# Fitting a minibinder to a charged, partly aromatic face of RsmD

An aromatic patch ringed by charged side chains asks two things of a binder: it has to cover the greasy centre, and it has to give the surrounding charges partners to replace the water they lose. That was the problem on this face of RsmD, the bacterial 16S rRNA (guanine(966)-N(2))-methyltransferase. All structures and shifts in binding here were computed, not measured.

Target sequence: MRIVAGSARGRRLVSPKDDSIRPTADRVKEAIFSIIGPCIHSSYVLDLFAGTGSLGLEAISRGAEFVTFVEKNPGSLKVLRENIKLAGFAAQSEVLSIDALRALKGFNRANRLFDLIFIDPPYGDNLYEKTLFSIDRYGIIRNGGLIIIEHPHWLGLDGIFKRFVPVKNKKYGSTAISILTRRDDNEDSSISGKF

Starting minibinder: MRRRMSDEDLARAKEELRRLFESGRISDETAERLIERAADYDDDDALFALYKEFKKQVERYMPEDSDEWIDLFMDVAREAARRLARRRR

Folding the sequences together gives this model.
């Protein structure tokens, strides 16, 4: 597993020892960052189901200001921390060893906003919708921010929440990448007209 | 942006959601119990479960108005989250 571009291009990262964690293929990472590239520089990024940290570390290498990595699995945390060290990005990284949804609640309480959020949960289509519900509810993605979701190709994520407008959907075999943007709050004023 | 939900707006929105549950157009679930859990909004699992059931019911029984009802639910959920963020550390 390697960092594909940027300041740490070609840097080797530790791969998972078992097959339960599948890292994002280099081709898929290149495609994601080609699409979101204009948004990376000086961005605050959330890698919400960080795993090995592949996406978040790539973002730092390409000029992201700071990445918060969220991961609760002890084996994955060990790999993630080693990869942050190997990449040389300790100063641009924060690791939270906590459940992803509990992390989102904490970001709301701390009034934290992110420019980019990566979502690649381990299992189950229910966790995708629940995560998006929580991001919408807690408002932790800035207006115009991007949510990048790696998901099974058959899972429809378009139009689930009005605040998240689809930008791109691309298929890579059995998986797909969906990119959503948070639209402006000014267009979300319907409640004041109802009462 | 000007504040969109006063205490009165929020209370009115919650009451409208409660009346929908009590109308008999939505399933026999104990509407008051579900609304009590949503009113706390501290229990994310319960609120998401309520959201899923609410969405299923309005899409099934009132498809022509379901988007407006789901929007109202989400407006309440977002306002509750904003207020929790202001009150705590």

The binder had 89 residues, so every residue numbered above 100 below belongs to the target.

## The edges of the site

The first design carried E16K, in helix 1, where the binder's Glu16 had rested against Phe195 at the target's C-terminus. It was predicted to hold on far more loosely than the starting design. No reliable pose emerged, and the old contact alone did not explain the cost of reversing this charge.

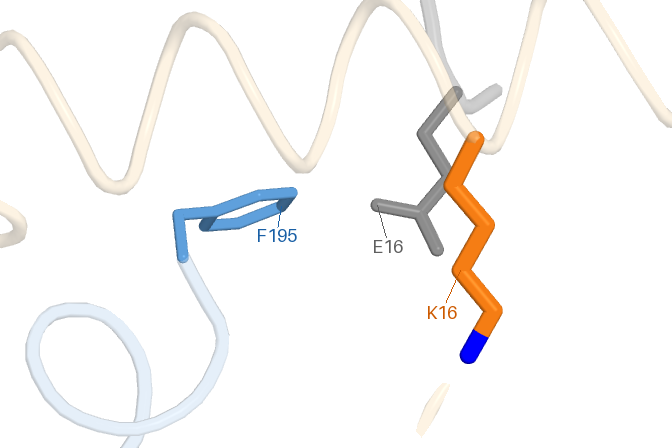
E16K laid onto the earlier pose near Phe195, with the old side chain gray, the new one orange and the target blue. These views use one predicted model apiece and draw its polar contacts as dashes; the discussion ignores those that don't recur across predictions.

R78Q changed a helix 4 arginine that formed a salt bridge with Asp136 and lay against Arg137 and Arg163. The variant was expected to lose much of its affinity and could not be placed with confidence. Losing the bridge probably outweighed any relief from repulsion by Arg163.

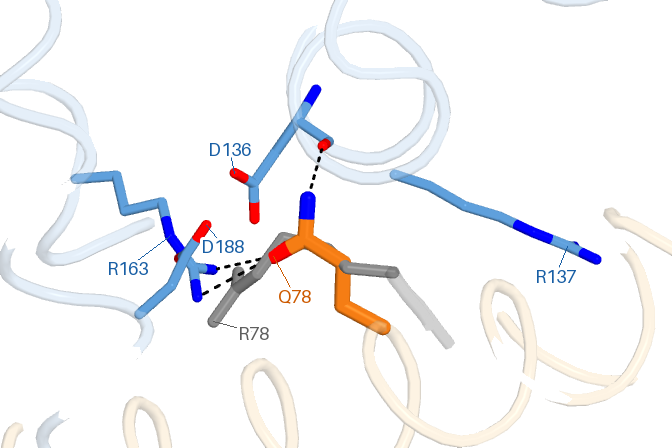
R78Q with target Asp136, Arg137, Arg163 and Asp188.

Y41H replaced a helix 2 tyrosine whose backbone hydrogen-bonded to Arg137. Against the starting design, its computed binding was judged far worse. The pose was uncertain. Since histidine offers the same backbone, the smaller, more polar ring may have supported the local fold less well.

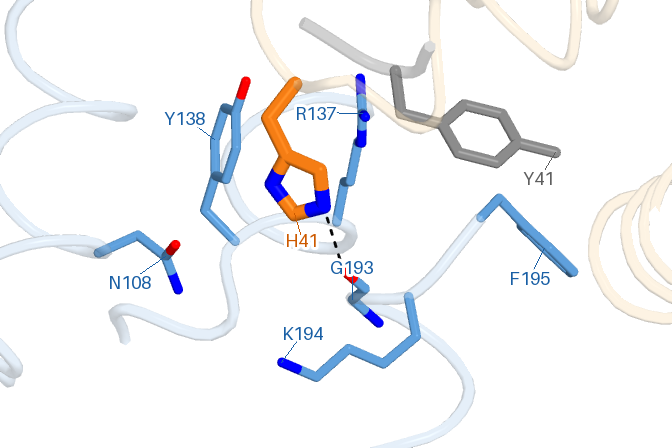
Y41H with target Asn108, Arg137, Tyr138 and the C-terminal residues.

Y41W put tryptophan at that same backbone contact with Arg137. Predicted binding got better, making this the best design so far. The hydrogen bond survived while the pose shifted: binder Lys55 reached the backbone of Ile160, and Asp71 paired with Arg163 and Arg183, although some packing against Lys162 and Arg163 was lost. The larger ring probably helped indirectly, by reseating the binder.

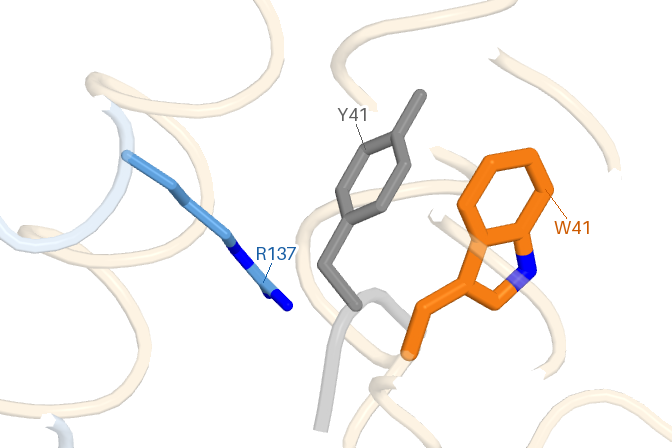
Y41W beside target Arg137.

E68D, built on the Y41W design, shortened a helix 4 glutamate that had no persistent target contact in this pose. It was modelled as much the weaker binder, with no dependable pose. The contacts offered no explanation, though aspartate's lower helix propensity may have mattered.

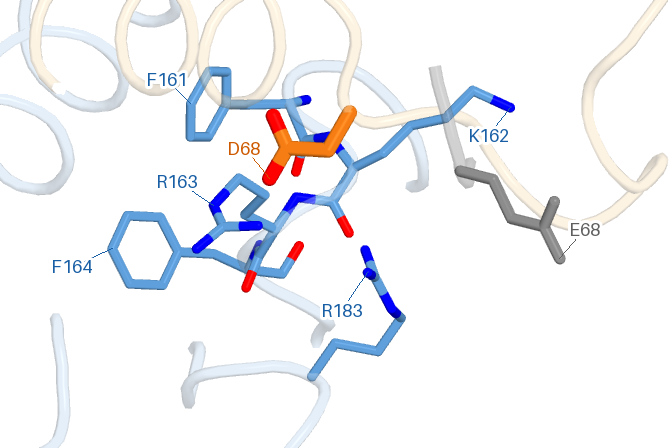
E68D laid onto the earlier pose near target Lys162, Arg163 and Arg183.

D45S replaced the helix 3 aspartate that paired with Lys130. Afterwards, the binder was predicted to grip far more loosely than the best design so far. Its placement became unclear, plausibly because neutral serine could not replace the salt bridge.

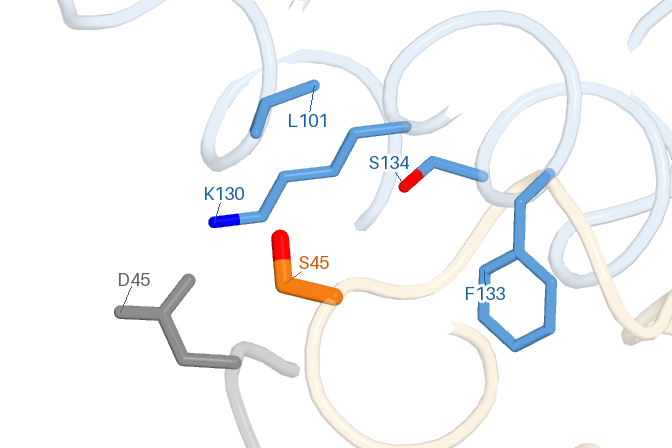
D45S laid onto the earlier pose near target Lys130, Phe133 and Ser134.

R88D reversed a charge at the end of helix 4, where Arg88 touched Arg109 and sat near the like charges of both that residue and Lys105. The variant was expected to lose a great deal of affinity. Asp88 found no lasting partner, and binder Met74 lost contact with Asp136. An acid looked well suited to these basic neighbours, and the contacts did not account for so large a drop.

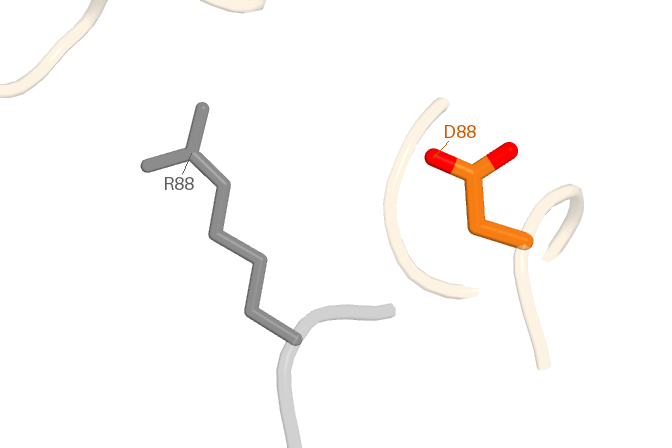
R88D with the old binder laid onto the new pose and no target residue close enough to draw.

## Helix 3 against Glu129

K52P changed a binder lysine that lay against Glu129 and formed a salt bridge with it. Compared with the best design so far, its predicted binding was far worse. No trustworthy complex resulted. Proline lacks both the charge and a backbone NH, so it probably disrupted helix 3 as well as the ion pair.

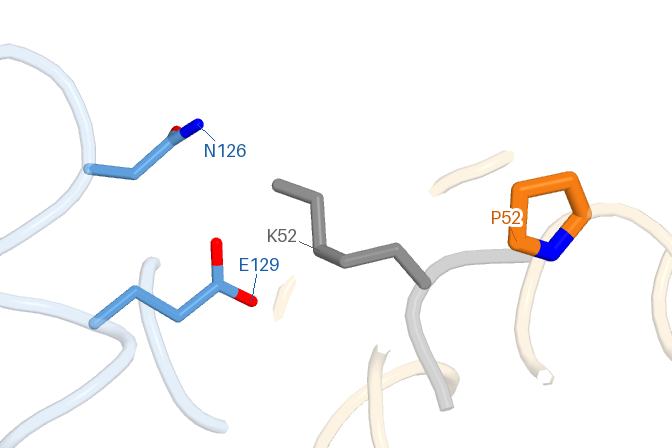
K52P laid onto the earlier pose near target Asn126 and Glu129.

F48Y added a hydroxyl to the binder ring nestled against Glu129, Lys130 and Phe133. Here, computed binding got much worse, and the pose was unresolved. The likely problem was fitting a polar group into a snug spot that suited a plain hydrocarbon ring.

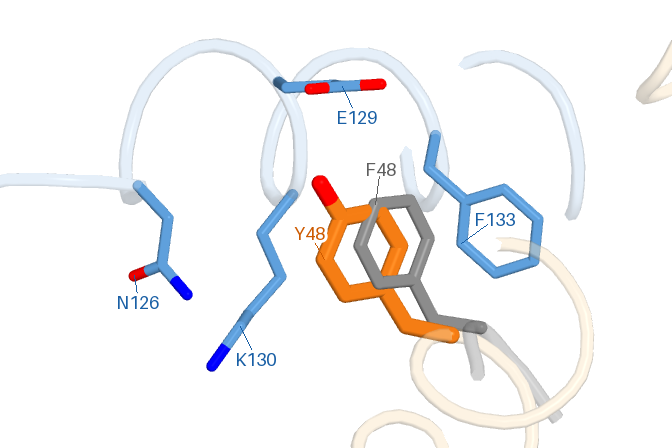
F48Y with target Asn126, Glu129, Lys130 and Phe133.

## Helix 4 and the outlying surface

D65K reversed the charge of a binder loop residue with no regular target contact. It was modelled as the stronger binder, so the best design so far now carried Y41W and D65K. Lys65 stayed clear of the target too. Binder Arg78 regained its packing against Arg163, while the Lys55 bond to Ile160 and the Asp71 bridges to Arg163 and Arg183 disappeared. These shifts did not explain the gain, which may have come from within the loop.

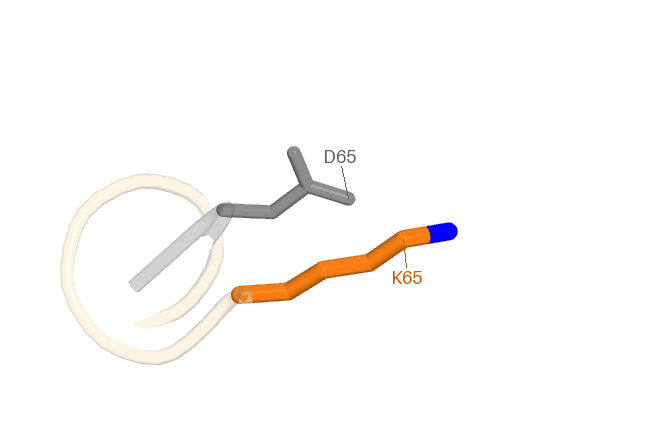
D65K, with no target residue close enough to draw.

A77E changed a helix 4 alanine that touched Arg137 and hydrogen-bonded to it through the backbone. The binder was then predicted to hold on far more loosely than the best design so far. Yet Glu77 formed a salt bridge with Arg137, and binder Tyr51 gained a hydrogen bond to Glu129. The backbone bond was gone, and crowding a charged group into an alanine's space may have cost more than the new contacts repaid.

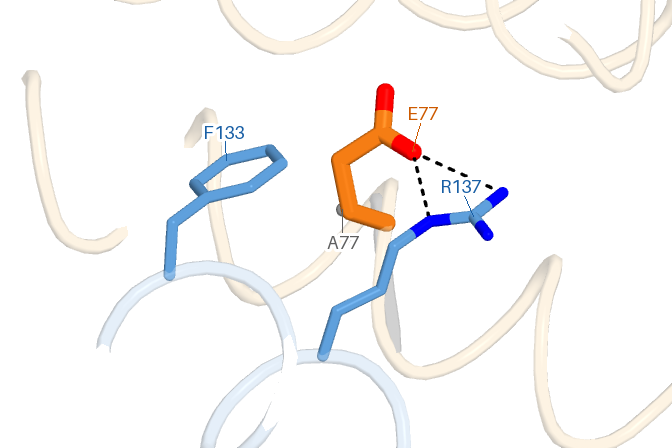
A77E with target Phe133 and Arg137.

R88G removed the binder side chain that leaned on the like-charged Arg109. The variant was expected to keep about the same affinity and was not carried forward. Gly88 made no stable target contact, suggesting that the arginine had contributed little overall.

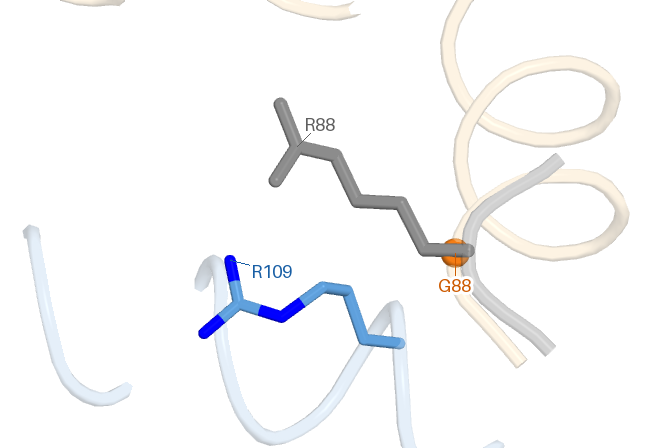
R88G near target Arg109.

D28N neutralized a helix 2 aspartate that had no consistent target partner. Its computed binding was judged roughly equivalent to that of the best design so far, which stayed in place. Asn28 found no partner either, as expected for a position outside the interface.

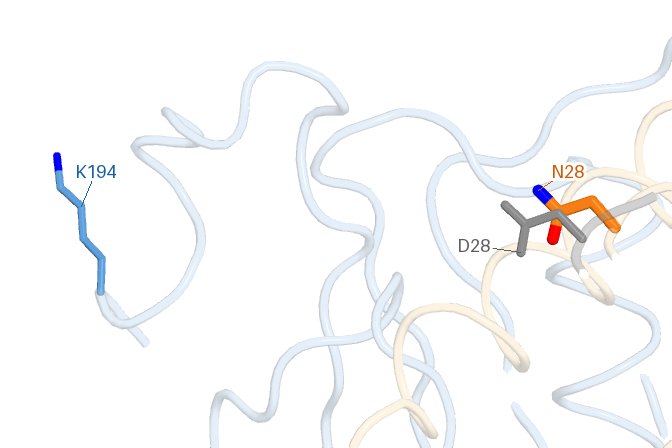
D28N with target Lys194.

R88A returned to the arginine beside Arg109. Predicted binding stayed about where it was, and the change was not kept. Ala88 still touched Arg109. With glycine and alanine both tolerated, the R88D penalty probably came from introducing aspartate rather than removing arginine.

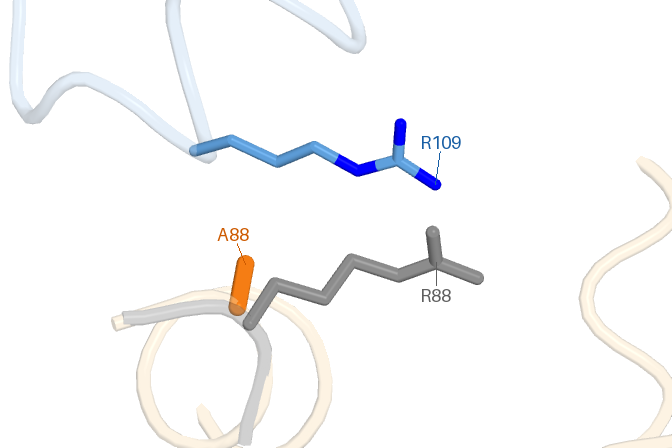
R88A beside target Arg109.

## Around Phe133

F48H put histidine in place of the binder ring contacting Glu129, Lys130 and Phe133. Next to the best design so far, it was modelled as much the weaker binder. His48 still touched Lys130 and Phe133 but traded packing against Glu129 for a hydrogen bond, while binder Asp42 settled against Lys105. As with tyrosine, a more polar ring seemed a poor substitute here.

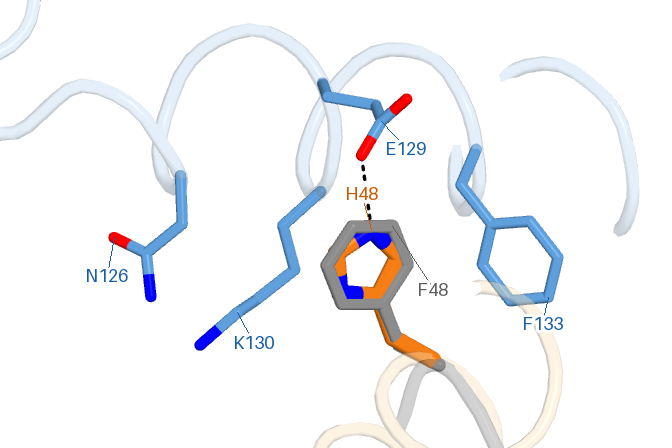
F48H with target Asn126, Glu129, Lys130 and Phe133.

L47F enlarged a helix 3 leucine lying against Phe133 and Arg137. The binder was predicted to hold on more tightly than the best design so far, and the change was kept. Phe47 had the same partners, and its flat ring probably fitted the aromatic and guanidinium groups better. Binder Asp67 took over the Lys162 salt bridge from Asp71, which paired again with Arg163 and Arg183, while Ala77 and Arg78 stopped packing against Arg137.

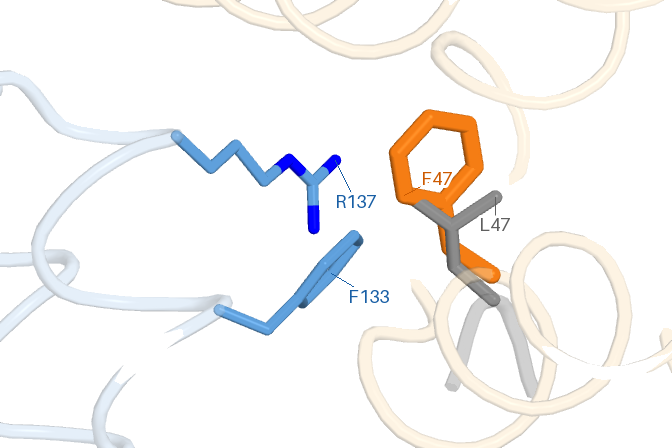
L47F with target Phe133 and Arg137.

F73N replaced a helix 4 ring that rested on Phe133. The variant was expected to lose affinity heavily and had no convincing pose. A small amide probably left the aromatic patch poorly covered and may also have loosened the binder's own core.

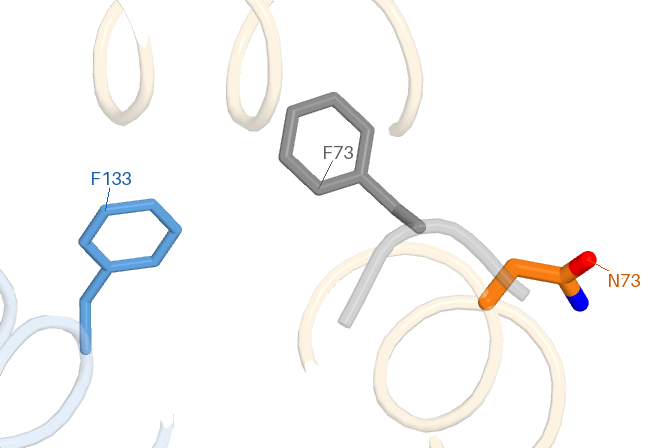
F73N laid onto the earlier pose beside target Phe133.

## The whole interface

The best design overall combined Y41W, L47F and D65K. It had a confidently modelled interface and was predicted to bind far better than the start.

Final sequence: MRRRMSDEDLARAKEELRRLFESGRISDETAERLIERAADWDDDDAFFALYKEFKKQVERYMPEKSDEWIDLFMDVAREAARRLARRRR

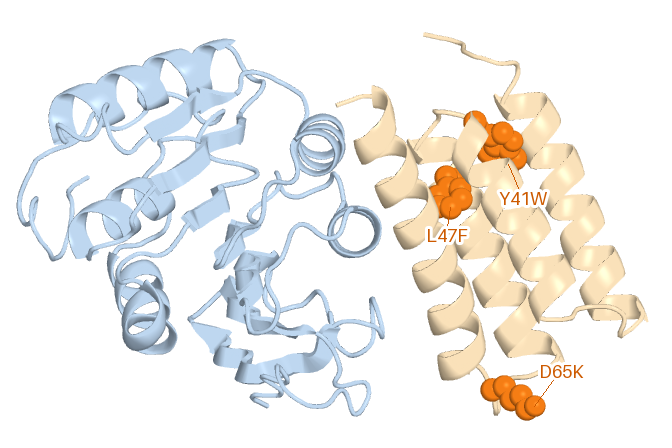
The final complex, with the target pale blue, the binder pale orange and the Y41W, L47F and D65K side chains as orange spheres.

The predictions favored a hydrophobic cluster from helices 3 and 4 around target Phe133, made of phenylalanines at binder positions 47, 48 and 73, with Tyr51 and Met74 also covering Phe161. Around it, they favored matched charges: binder Asp45 with Lys130, Lys52 and Lys55 with Glu129, and Arg78 with Asp136. Aspartates at 42, 44, 67, 71 and 75 met the basic rim, though none was varied.

Away from the centre, the models preferred Trp41, Lys65 and Glu68, apparently for indirect reasons, and accepted asparagine at 28 and glycine or alanine at 88. They argued against more polar residues at 48 and 73, histidine at 41, proline at 52, and giving up the charges at 45 and 78. They also argued against adding an acid merely because a target arginine was close: position 77 did better as alanine, and position 88 did better without aspartate.